# Side-chain substitutions in a minibinder against YqcF

The binder covers a mixed surface on YqcF, an immunity protein from Bacillus subtilis. Strands and loops offer exposed hydrophobic side chains, one long loop runs from aromatic residues into acidic ones, and a helix presents more carboxylates. The binder has 63 residues and lays two helices across this surface.

Target sequence: MGVTQENKVIARTVLGAFGGKPKVTKYWDDNKNSSIDILSVSDQPQEGITSYSTLGLSDHSINYEVNGTPLRIEIVAAMESASDIYANVLSTCAFNIINSNFTCAPGVIFKNVISMYDQETDMKHIMFVPPFLWEEDLELLEFSNKNVTWLMALPISEGELQVAEKHGSDYLQDLLESKQIDIFDIKRESVV

Starting binder sequence: KTFNDMTLAERAEVILKLYLIYKLYKEEAKKEIAEKGGLSIREQAQVFFKQYRIYAKKYGFSY

Co-folded model of the target and the binder:
């Protein structure tokens, strides 16, 4: 339950970016050995959308360094509030890093992290991208023991995963952008 | 070479490059949003996504 000074700064930065009134919920892995806090704010950035961020994921290495200092991440997202699984989706992404030594960077895809909570969805996977919605407020944080940045979790379909595997993640990102996908809609139509 | 084929050191370099250009695409996105005016939050997100992709290609990020 200890909250580091770094994690207090991270939480304050996220809340400054999101606005509103936060709720923080602790999520546990299946074995109850590891936990992650998820901050959420309803009706931000607008009514009917909930914003989410991990708090404390950056306590864990992703094996990146910049000028001899560890580079670490927190995960953010925004999704229609009617979706009741998205905090769980983010916690699973966090546990892939915490428990399974996954790395994470723009364009990286975590497979099946949505479909484990909703077997009927076409949006089965998460791809990480820069945090578009909060670019002004989510700047790199420089601590003495780590540098922290954010990545946004973006739902993608099975067909979109296959496009990224065949043609590369850059190709998929350009396609998603050109098709002007609704990043807030976990039930959006696949572009392929 | 795709991002999946990169070493961890090479991936860190890509992330650093994104950090170094992040202010550039943010400023262009803010300028476009202000010039157009009246954009919804969804439309603003699309402008940011567009500028991100423009700058990623301009500075040679490849996946």
């Amino acid at each position: 339950m200890g909250v580091t000074q770094e994690n207090k700064v991270i939480a304050r930065t996220v809340l400054g970016a999101f606005g509103g009134k936060p709720k923080v919920t602790k999520y546990w892995d299946d074995n109850k050995n590891s936990s992650i806090d998820i901050l959420s704010v309803s009706d931000q950035p607008q009514e009917g959308i909930t914003s989410y961020s991990t708090l404390g994921l950056s306590d864990h290495s992703i094996n990146y360094e910049v000028n001899g200092t560890p580079l670490r991440i927190e995960i953010v997202a925004a999704m229609e509030s009617a979706s009741d699984i998205y905090a769980n989706v983010l916690s699973t992404c966090a546990f892939n890093i915490i428990n399974s030594n996954f790395t994470c960077a723009p364009g990286v895809i975590f497979k099946n992290v949505i479909s484990m909570y909703d077997q009927e969805t076409d949006m089965k996977h998460i791809m990480f991208v820069p945090p578009f919605l909060w670019e002004e407020d989510l700047e790199l944080l420089e601590f003495s023991n780590k540098n922290v940045t954010w990545l946004m979790a973006l739902p993608i379909s099975e067909g979109e995963l296959q496009v990224a595997e065949k043609h590369g993640s850059d190709y998929l990102q350009d396609l998603l952008e050109s098709k002007q996908i609704d990043i807030f809609d976990i039930k959006r139509e696949s572009v392929v | 070479k795709t991002f999946n084929d990169m070493t961890l050191a090479e991936r860190a370099e890509v992330i650093l490059k994104l950090y170094l250009i992040y202010k550039l695409y943010k400023e262009e996105a803010k300028k476009e949003i202000a010039e157009k005016g009246g954009l919804s939050i969804r439309e603003q997100a699309q402008v940011f996504f567009k500028q991100y992709r423009i700058y990623a290609k301009k500075y040679g990020f490849s996946y």

At the start, binder helix 1 lies against target Y64, V66, P106 and L140. Helix 2 covers target F132 and the stretch from D170 to F184, and the binder's C-terminal tail reaches target P106 and D170.

Every structure and every effect on binding here is a computed prediction, not a measurement. Each candidate is built from, and compared with, the working design, meaning the best one so far.

## 1. K30->S

Binder K30, in helix 1, has no lasting contact with the target. For the K30->S variant, we'd expect binding on par with the working design's. Serine finds no steady partner either, which probably explains why losing the long, charged side chain matters so little. K30 stays.

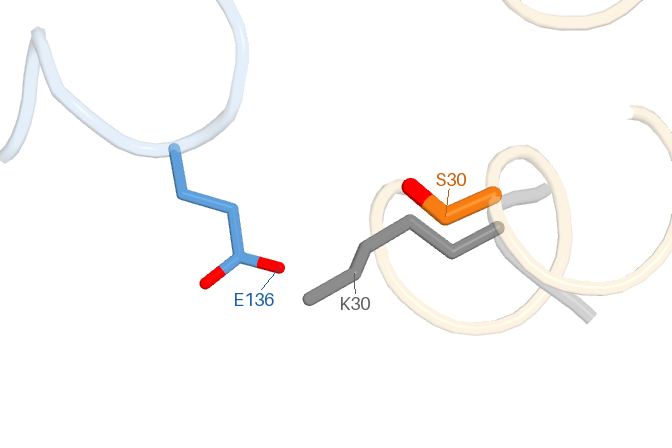
K30->S near target E136, with the old side chain in gray, the new one in orange and the target in blue. Only one of the repeated predictions is pictured each time, with dashes for its possible hydrogen bonds; the text counts only contacts that most of the models share.

## 2. Y19->D

Binder Y19, in helix 1, rests against target L140. The predicted binding verdict for Y19->D is an improvement. Aspartate keeps the contact with target L140 and adds a hydrogen bond to target T149. Nearby, binder Y22 engages target L138 and binder K26 meets target F132. A smaller polar side chain may let this part of the helix settle against the target's long loop. This candidate becomes the working design.

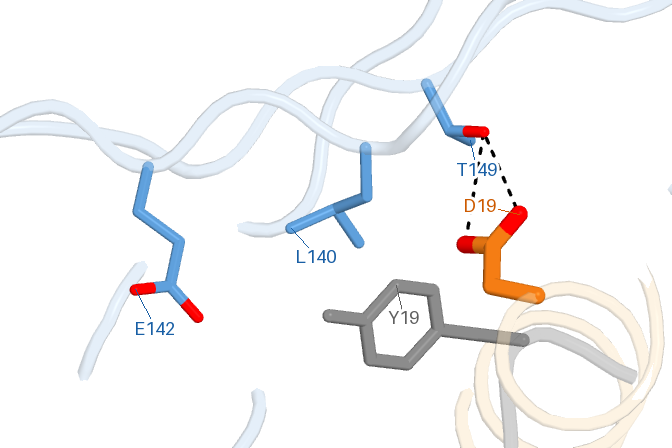
Y19->D with target L140, E142 and T149.

## 3. Y63->T

Y63, the binder's last residue, lies on target P106 and G107 and hydrogen-bonds to target Q173 and, backbone to backbone, D170. Swapped into the working design, Y63->T is predicted to impair binding. Threonine holds none of these contacts steadily, and the binder shifts on the target. The tyrosine seems to anchor the tail by spanning a target loop and helix, a distance threonine cannot cover. Y63 stays.

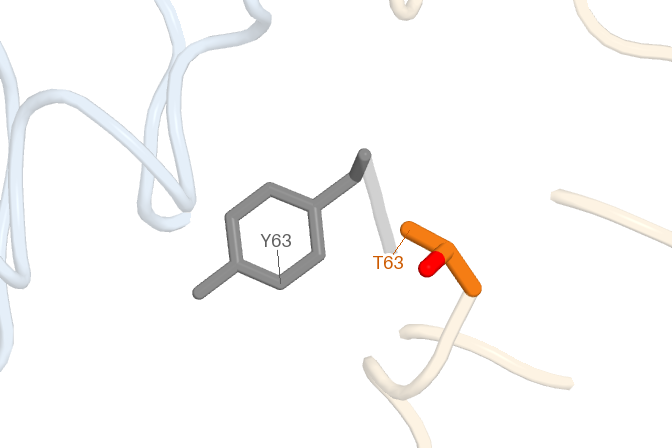
Y63->T, with the old binder superimposed on the new pose.

## 4. R53->H

Binder R53, in helix 2, forms salt bridges with target D170 and D174, hydrogen-bonds to Q173 and the D170 backbone, and leans on E177. Within the binder, R53->H greatly decreases predicted affinity. Histidine still touches target Q173 and E177 and hydrogen-bonds to D174, but the salt bridges are gone. Being shorter and mostly neutral, it is probably a poor match for this acidic helix. R53 stays.

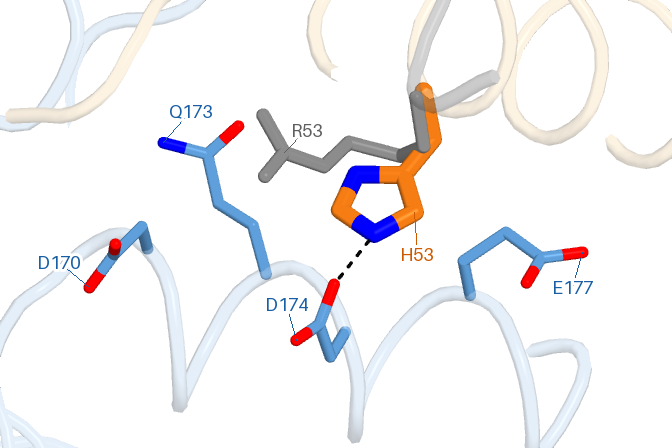
R53->H with target D170, Q173, D174 and E177.

## 5. R53->N

The same binder arginine, paired with target D170 and D174, now becomes asparagine. For the R53->N variant, we'd expect binding to be far weaker than the working design's. Asparagine makes only a hydrogen bond to the backbone of target Q173, and the binder changes position. Both replacements can hydrogen-bond, so the likely requirement is arginine's combination of reach and positive charge. R53 is kept.

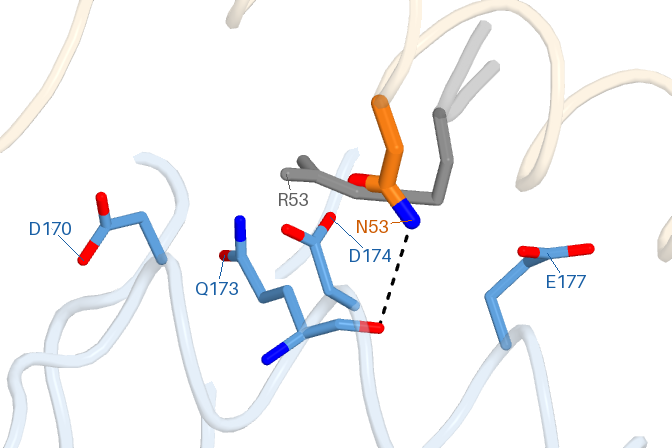
R53->N with target D170, Q173, D174 and E177.

## 6. R42->H

Binder R42, early in helix 2, makes salt bridges with target E80 and D182 and lies against F184. With R42->H in the binder, the computed verdict is worsened binding. Histidine retains target F184 and hydrogen-bonds to D182, but forms neither salt bridge. As at position 53, a neutral hydrogen bond appears to be an inadequate replacement for charge pairing. R42 stays.

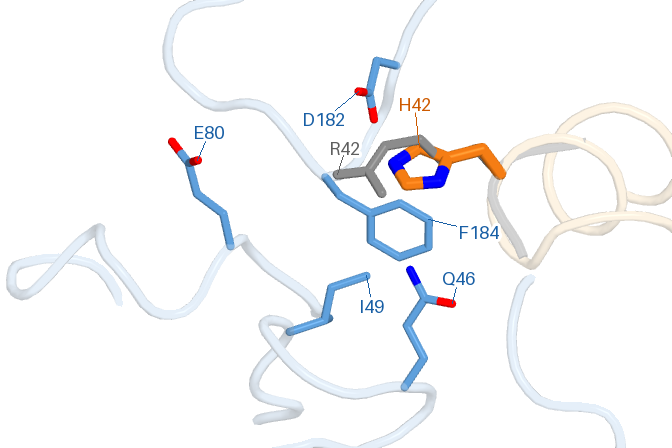
R42->H with target E80, D182 and F184 among its neighbours.

## 7. A12->Y, Q46->S and K57->Y

In helix 1, binder A12 touches target Y64. In helix 2, binder Q46 hydrogen-bonds to the side chain and backbone of target Q180, and binder K57 forms a salt bridge with target D174. Swapped in together, the three substitutions impair modelled binding.

Binder Y12 meets target V66 and makes a backbone hydrogen bond to target Y64. Binder S46 only grazes target E177 and Q180, while binder Y57 trades the salt bridge for a hydrogen bond. Added bulk, lost reach or lost charge could each contribute, and this candidate cannot separate them. None is carried forward.

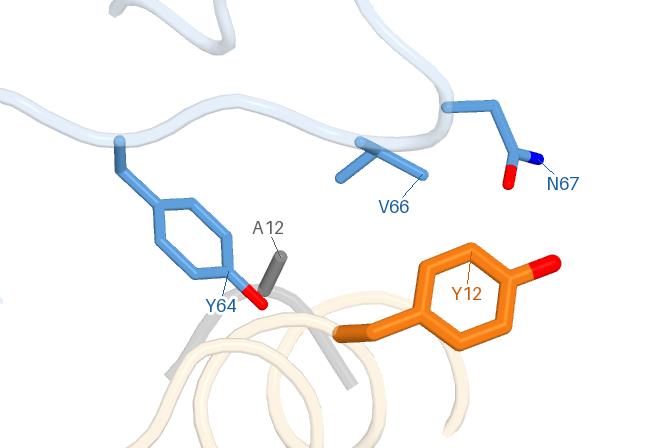
A12->Y with target Y64, V66 and N67, the old binder superimposed on the new pose.

## 8. K26->R

Binder K26, in helix 1, touches target F132, hydrogen-bonds to the W134 backbone and pairs with D137. Within the binder, K26->R leaves predicted affinity about the same. Arginine keeps the salt bridge and hydrogen-bonds to the target backbone at F132, W134, E135 and E136. Elsewhere, salt bridges to target E139 and D170 drop out, perhaps offsetting the added bonds. Either long cation seems to suit this loop, and K26 stays.

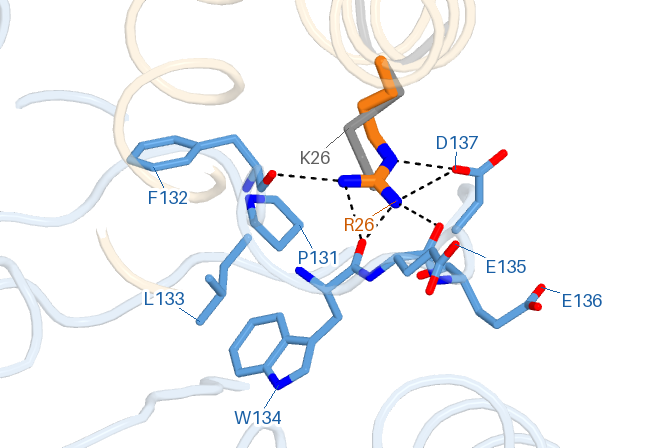
K26->R with the target loop from P131 to D137.

## 9. F48->L

Binder F48, in helix 2, sits against target F132. For the F48->L variant, we'd expect slightly weaker binding than the working design's. Leucine touches both F132 and L133 on the target, so hydrophobic contact survives. The small cost may reflect a preference for one aromatic ring against another. F48 stays.

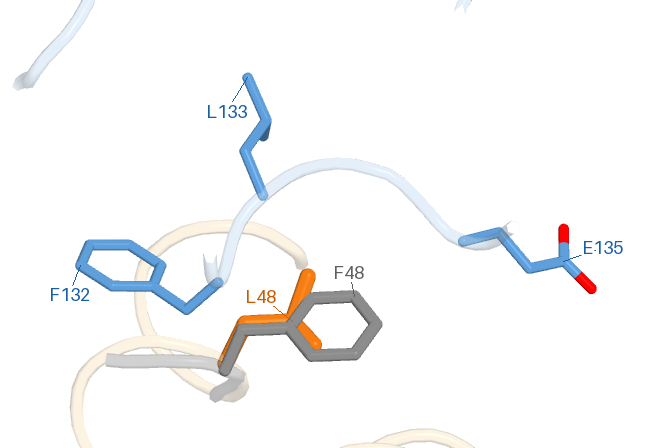
F48->L with target F132, L133 and E135.

## 10. I41->N

Binder I41, near the start of helix 2, nestles against target P45, Q46 and F184. The predicted verdict for I41->N is that binding worsens. Asparagine hydrogen-bonds to target Q46 and the P45 backbone but loses F184. Polar groups give up bonds to water on entering an interface, so the new bonds probably fail to repay the lost hydrophobic contact. I41 stays.

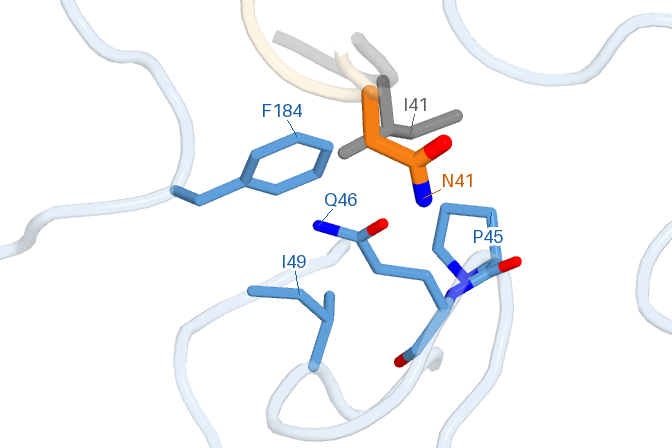
I41->N with target P45, Q46, I49 and F184.

## 11. L8->N

Binder L8, early in helix 1, contacts target Y64. Swapped into the working design, L8->N gives predicted binding a slight boost. Asparagine touches the same tyrosine and nothing else changes, so the contacts do not explain the gain. N8 is carried forward.

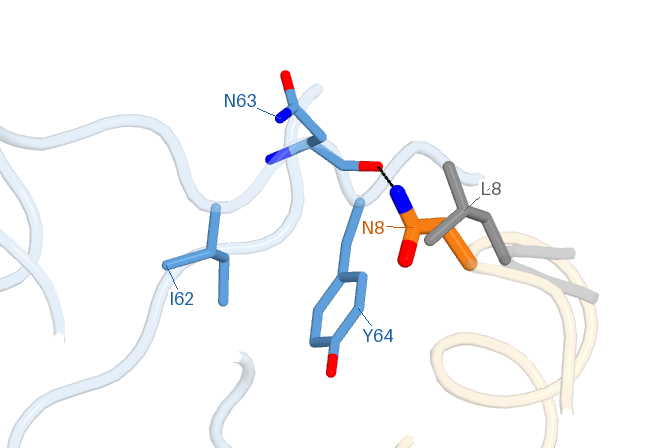
L8->N with target I62, N63 and Y64.

## 12. Y22->Q

Binder Y22, in helix 1, lies along target P131, D137, L138 and E139, hydrogen-bonding to the backbones of P131 and L138. Within the binder, Y22->Q slightly increases computed affinity. Glutamine keeps target D137 and L138, including the L138 backbone bond. Binder K26 takes up the bond to target P131, though it loses its salt bridge, and binder L16 reaches target L140. A slimmer side chain may give its neighbours room to fit the loop. Q22 joins the working design.

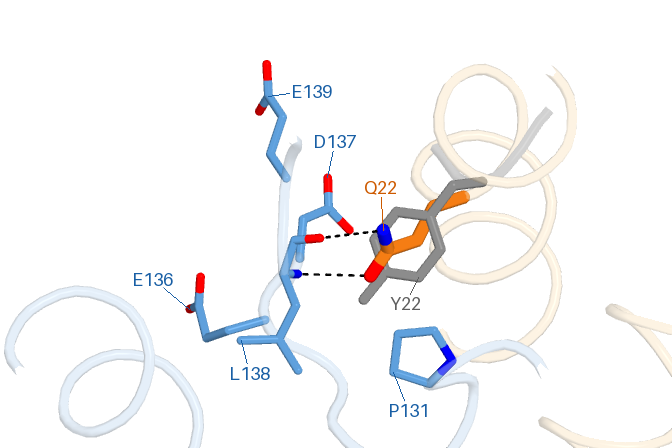
Y22->Q with target P131 and E136 through E139.

## 13. F3->V, D19->Q and K30->I

Binder F3, in the N-terminal loop, touches target A105 and V108. Binder D19 hydrogen-bonds to target T149 and the L140 backbone, and binder K30 now rests on target E135. For this triple variant, we'd expect stronger binding than the working design's.

Binder V3 lies against target G107 and V108, binder Q19 touches target L140, and binder I30 stays on target E135. Binder I41 also picks up target I49. Valine may fit its loop more closely, or isoleucine may offer a better packing surface, but no single substitution can be credited from this candidate. All three are carried forward.

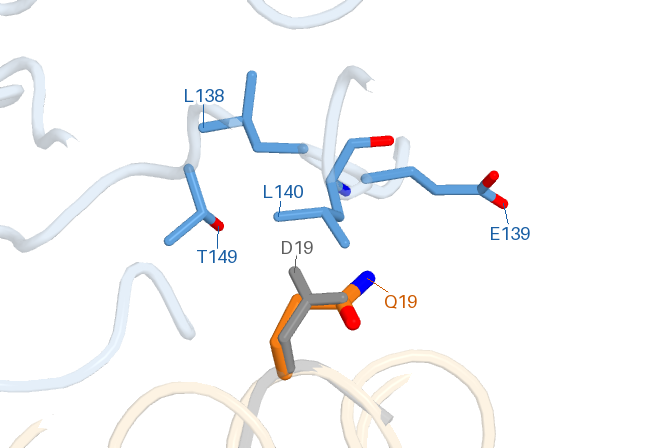
D19->Q with target L138, E139, L140 and T149.

## 14. Q46->N

Binder Q46 hydrogen-bonds to both the side chain and the backbone of target Q180. With Q46->N in the binder, the modelled verdict is that binding holds steady. The shorter amide still touches target Q180 but loses those bonds, which suggests that they contribute little net stability. Q46 stays.

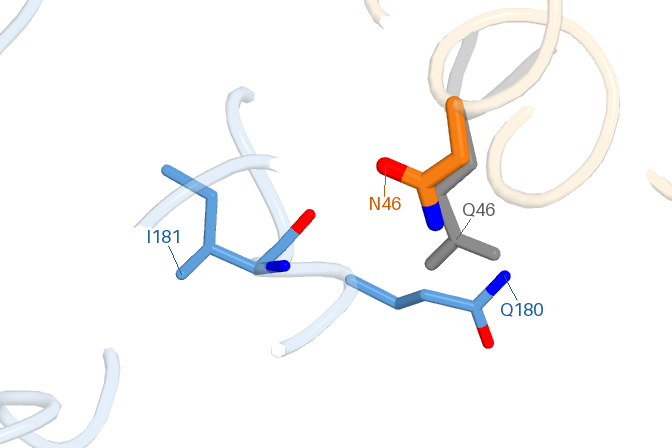
Q46->N with target Q180 and I181.

## 15. Q19->D

Binder Q19, which lies on target L140, returns to aspartate. Swapped into the working design, Q19->D does not appreciably alter predicted binding. Aspartate restores the hydrogen bonds to target T149 and the L140 backbone. Its earlier advantage over tyrosine therefore probably comes from size or polarity more than from charge. The gain in candidate 13 likewise seems to lie with position 3, position 30 or both. Q19 stays.

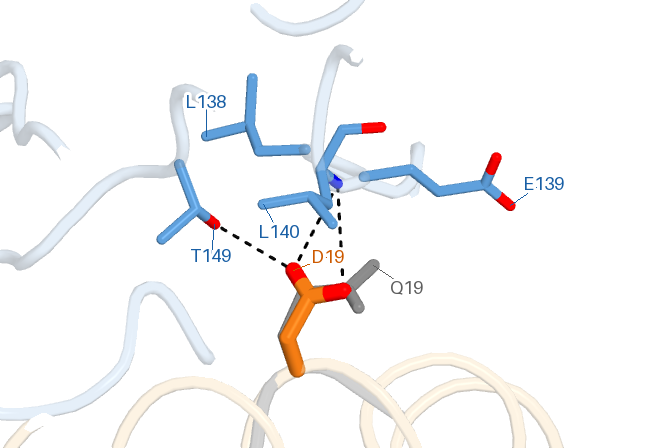
Q19->D with target L138, E139, L140 and T149.

## 16. N8->L

Binder N8 now touches target Y64 and hydrogen-bonds to the backbone of target N63. Within the binder, the return to leucine leaves expected affinity essentially unchanged. Leucine keeps the tyrosine contact and loses the hydrogen bond. Read alongside candidate 11, this suggests that any preference for asparagine is small and may depend on the rest of the sequence. N8 stays.

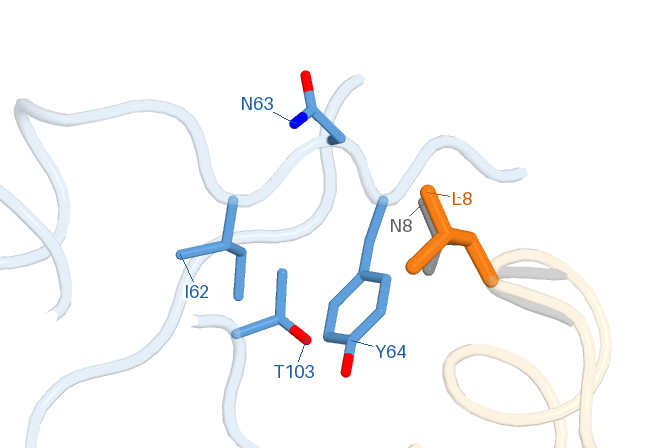
N8->L with target I62, N63, Y64 and T103.

## 17. F61->I

Binder F61, in the C-terminal loop, only brushes target D170. For the F61->I variant, we'd expect slightly stronger binding than the working design's. Isoleucine is just as peripheral. Binder F49 and Y63 gain contacts with target Q173, while binder R53 loses its hydrogen bond to that residue. The effect may be indirect, through the way the tail sits, but the contacts give no clear reason. I61 is carried forward.

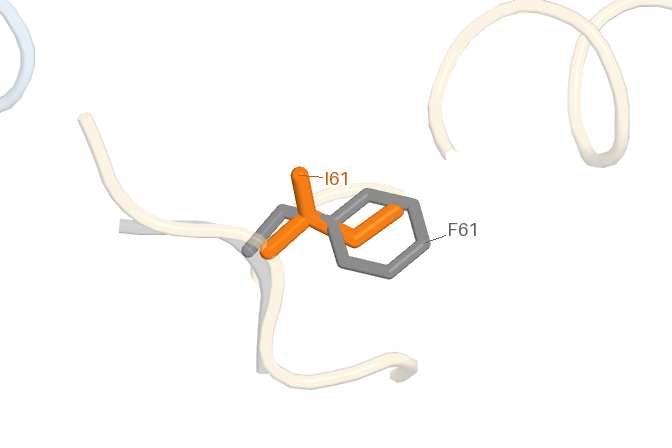
F61->I in the binder.

## 18. F49->M

Binder F49, in helix 2, sits among target F132, Q173, L176, E177 and I181. The computed verdict for F49->M is steady binding. Methionine keeps target F132, Q173 and E177 but gives up L176 and I181. A large, flexible hydrophobic side chain apparently covers enough of this patch to stand in for the ring. F49 stays.

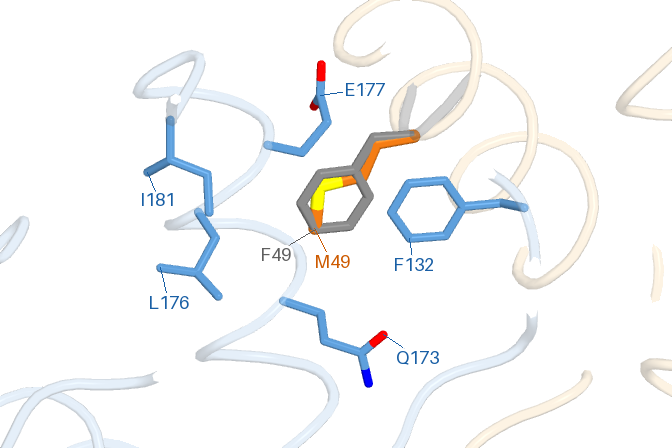
F49->M with target F132, Q173, L176, E177 and I181.

## The final design

Candidate 17 is the best design overall. It differs from the start by F3->V, L8->N, Y19->Q, Y22->Q, K30->I and F61->I. Its predicted binding is far better than the starting binder's, and its interface is modelled with confidence.

Final binder sequence: KTVNDMTNAERAEVILKLQLIQKLYKEEAIKEIAEKGGLSIREQAQVFFKQYRIYAKKYGISY

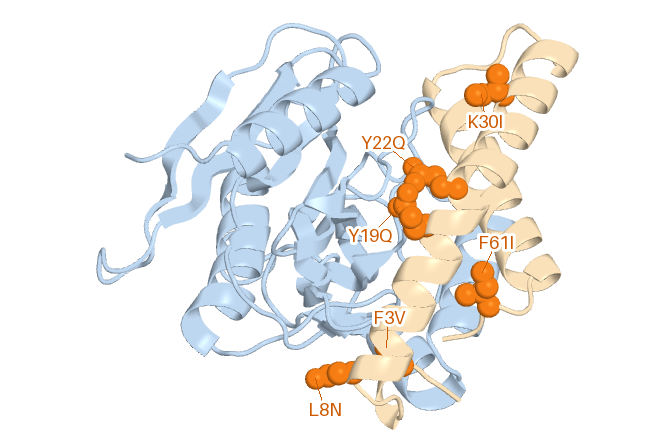
The whole final complex, with the target in pale blue, the binder in pale orange and the side chains that differ from the start as orange spheres.

## What YqcF wants from a binder

The predictions favor long, positively charged side chains where helix 2 faces the target's carboxylates. Binder R53, against target D170 and D174, is the most sensitive position tested, and binder R42 plays a similar part at target D182. Hydrophobic contacts support these charges, with isoleucine at binder position 41 against target F184, preferably phenylalanine at 48 against target F132, and phenylalanine or methionine at 49. In the tail, binder Y63 links target P106 to the acidic helix.

Along helix 1, the predictions favor polar side chains smaller than tyrosine beside target L138 to L140, namely aspartate or glutamine at binder position 19 and, mildly, glutamine at 22. Lysine or arginine at 26 suits the backbone of the target's acidic loop. Binder I15 and L16 cover the hydrophobic patch around target L71, although neither is varied here. Binder V3 and I30 are supported only as part of a group, and I61 only slightly. Position 8 accepts leucine or asparagine, and position 46 accepts either amide.

The predictions argue against short or neutral replacements for the arginines at 42 and 53, a polar residue at 41, a small one at 63, and the combination of Y12, S46 and Y57 in the binder. On this surface, they favor preserving the key salt bridges and hydrophobic contacts over trading them for extra hydrogen bonds.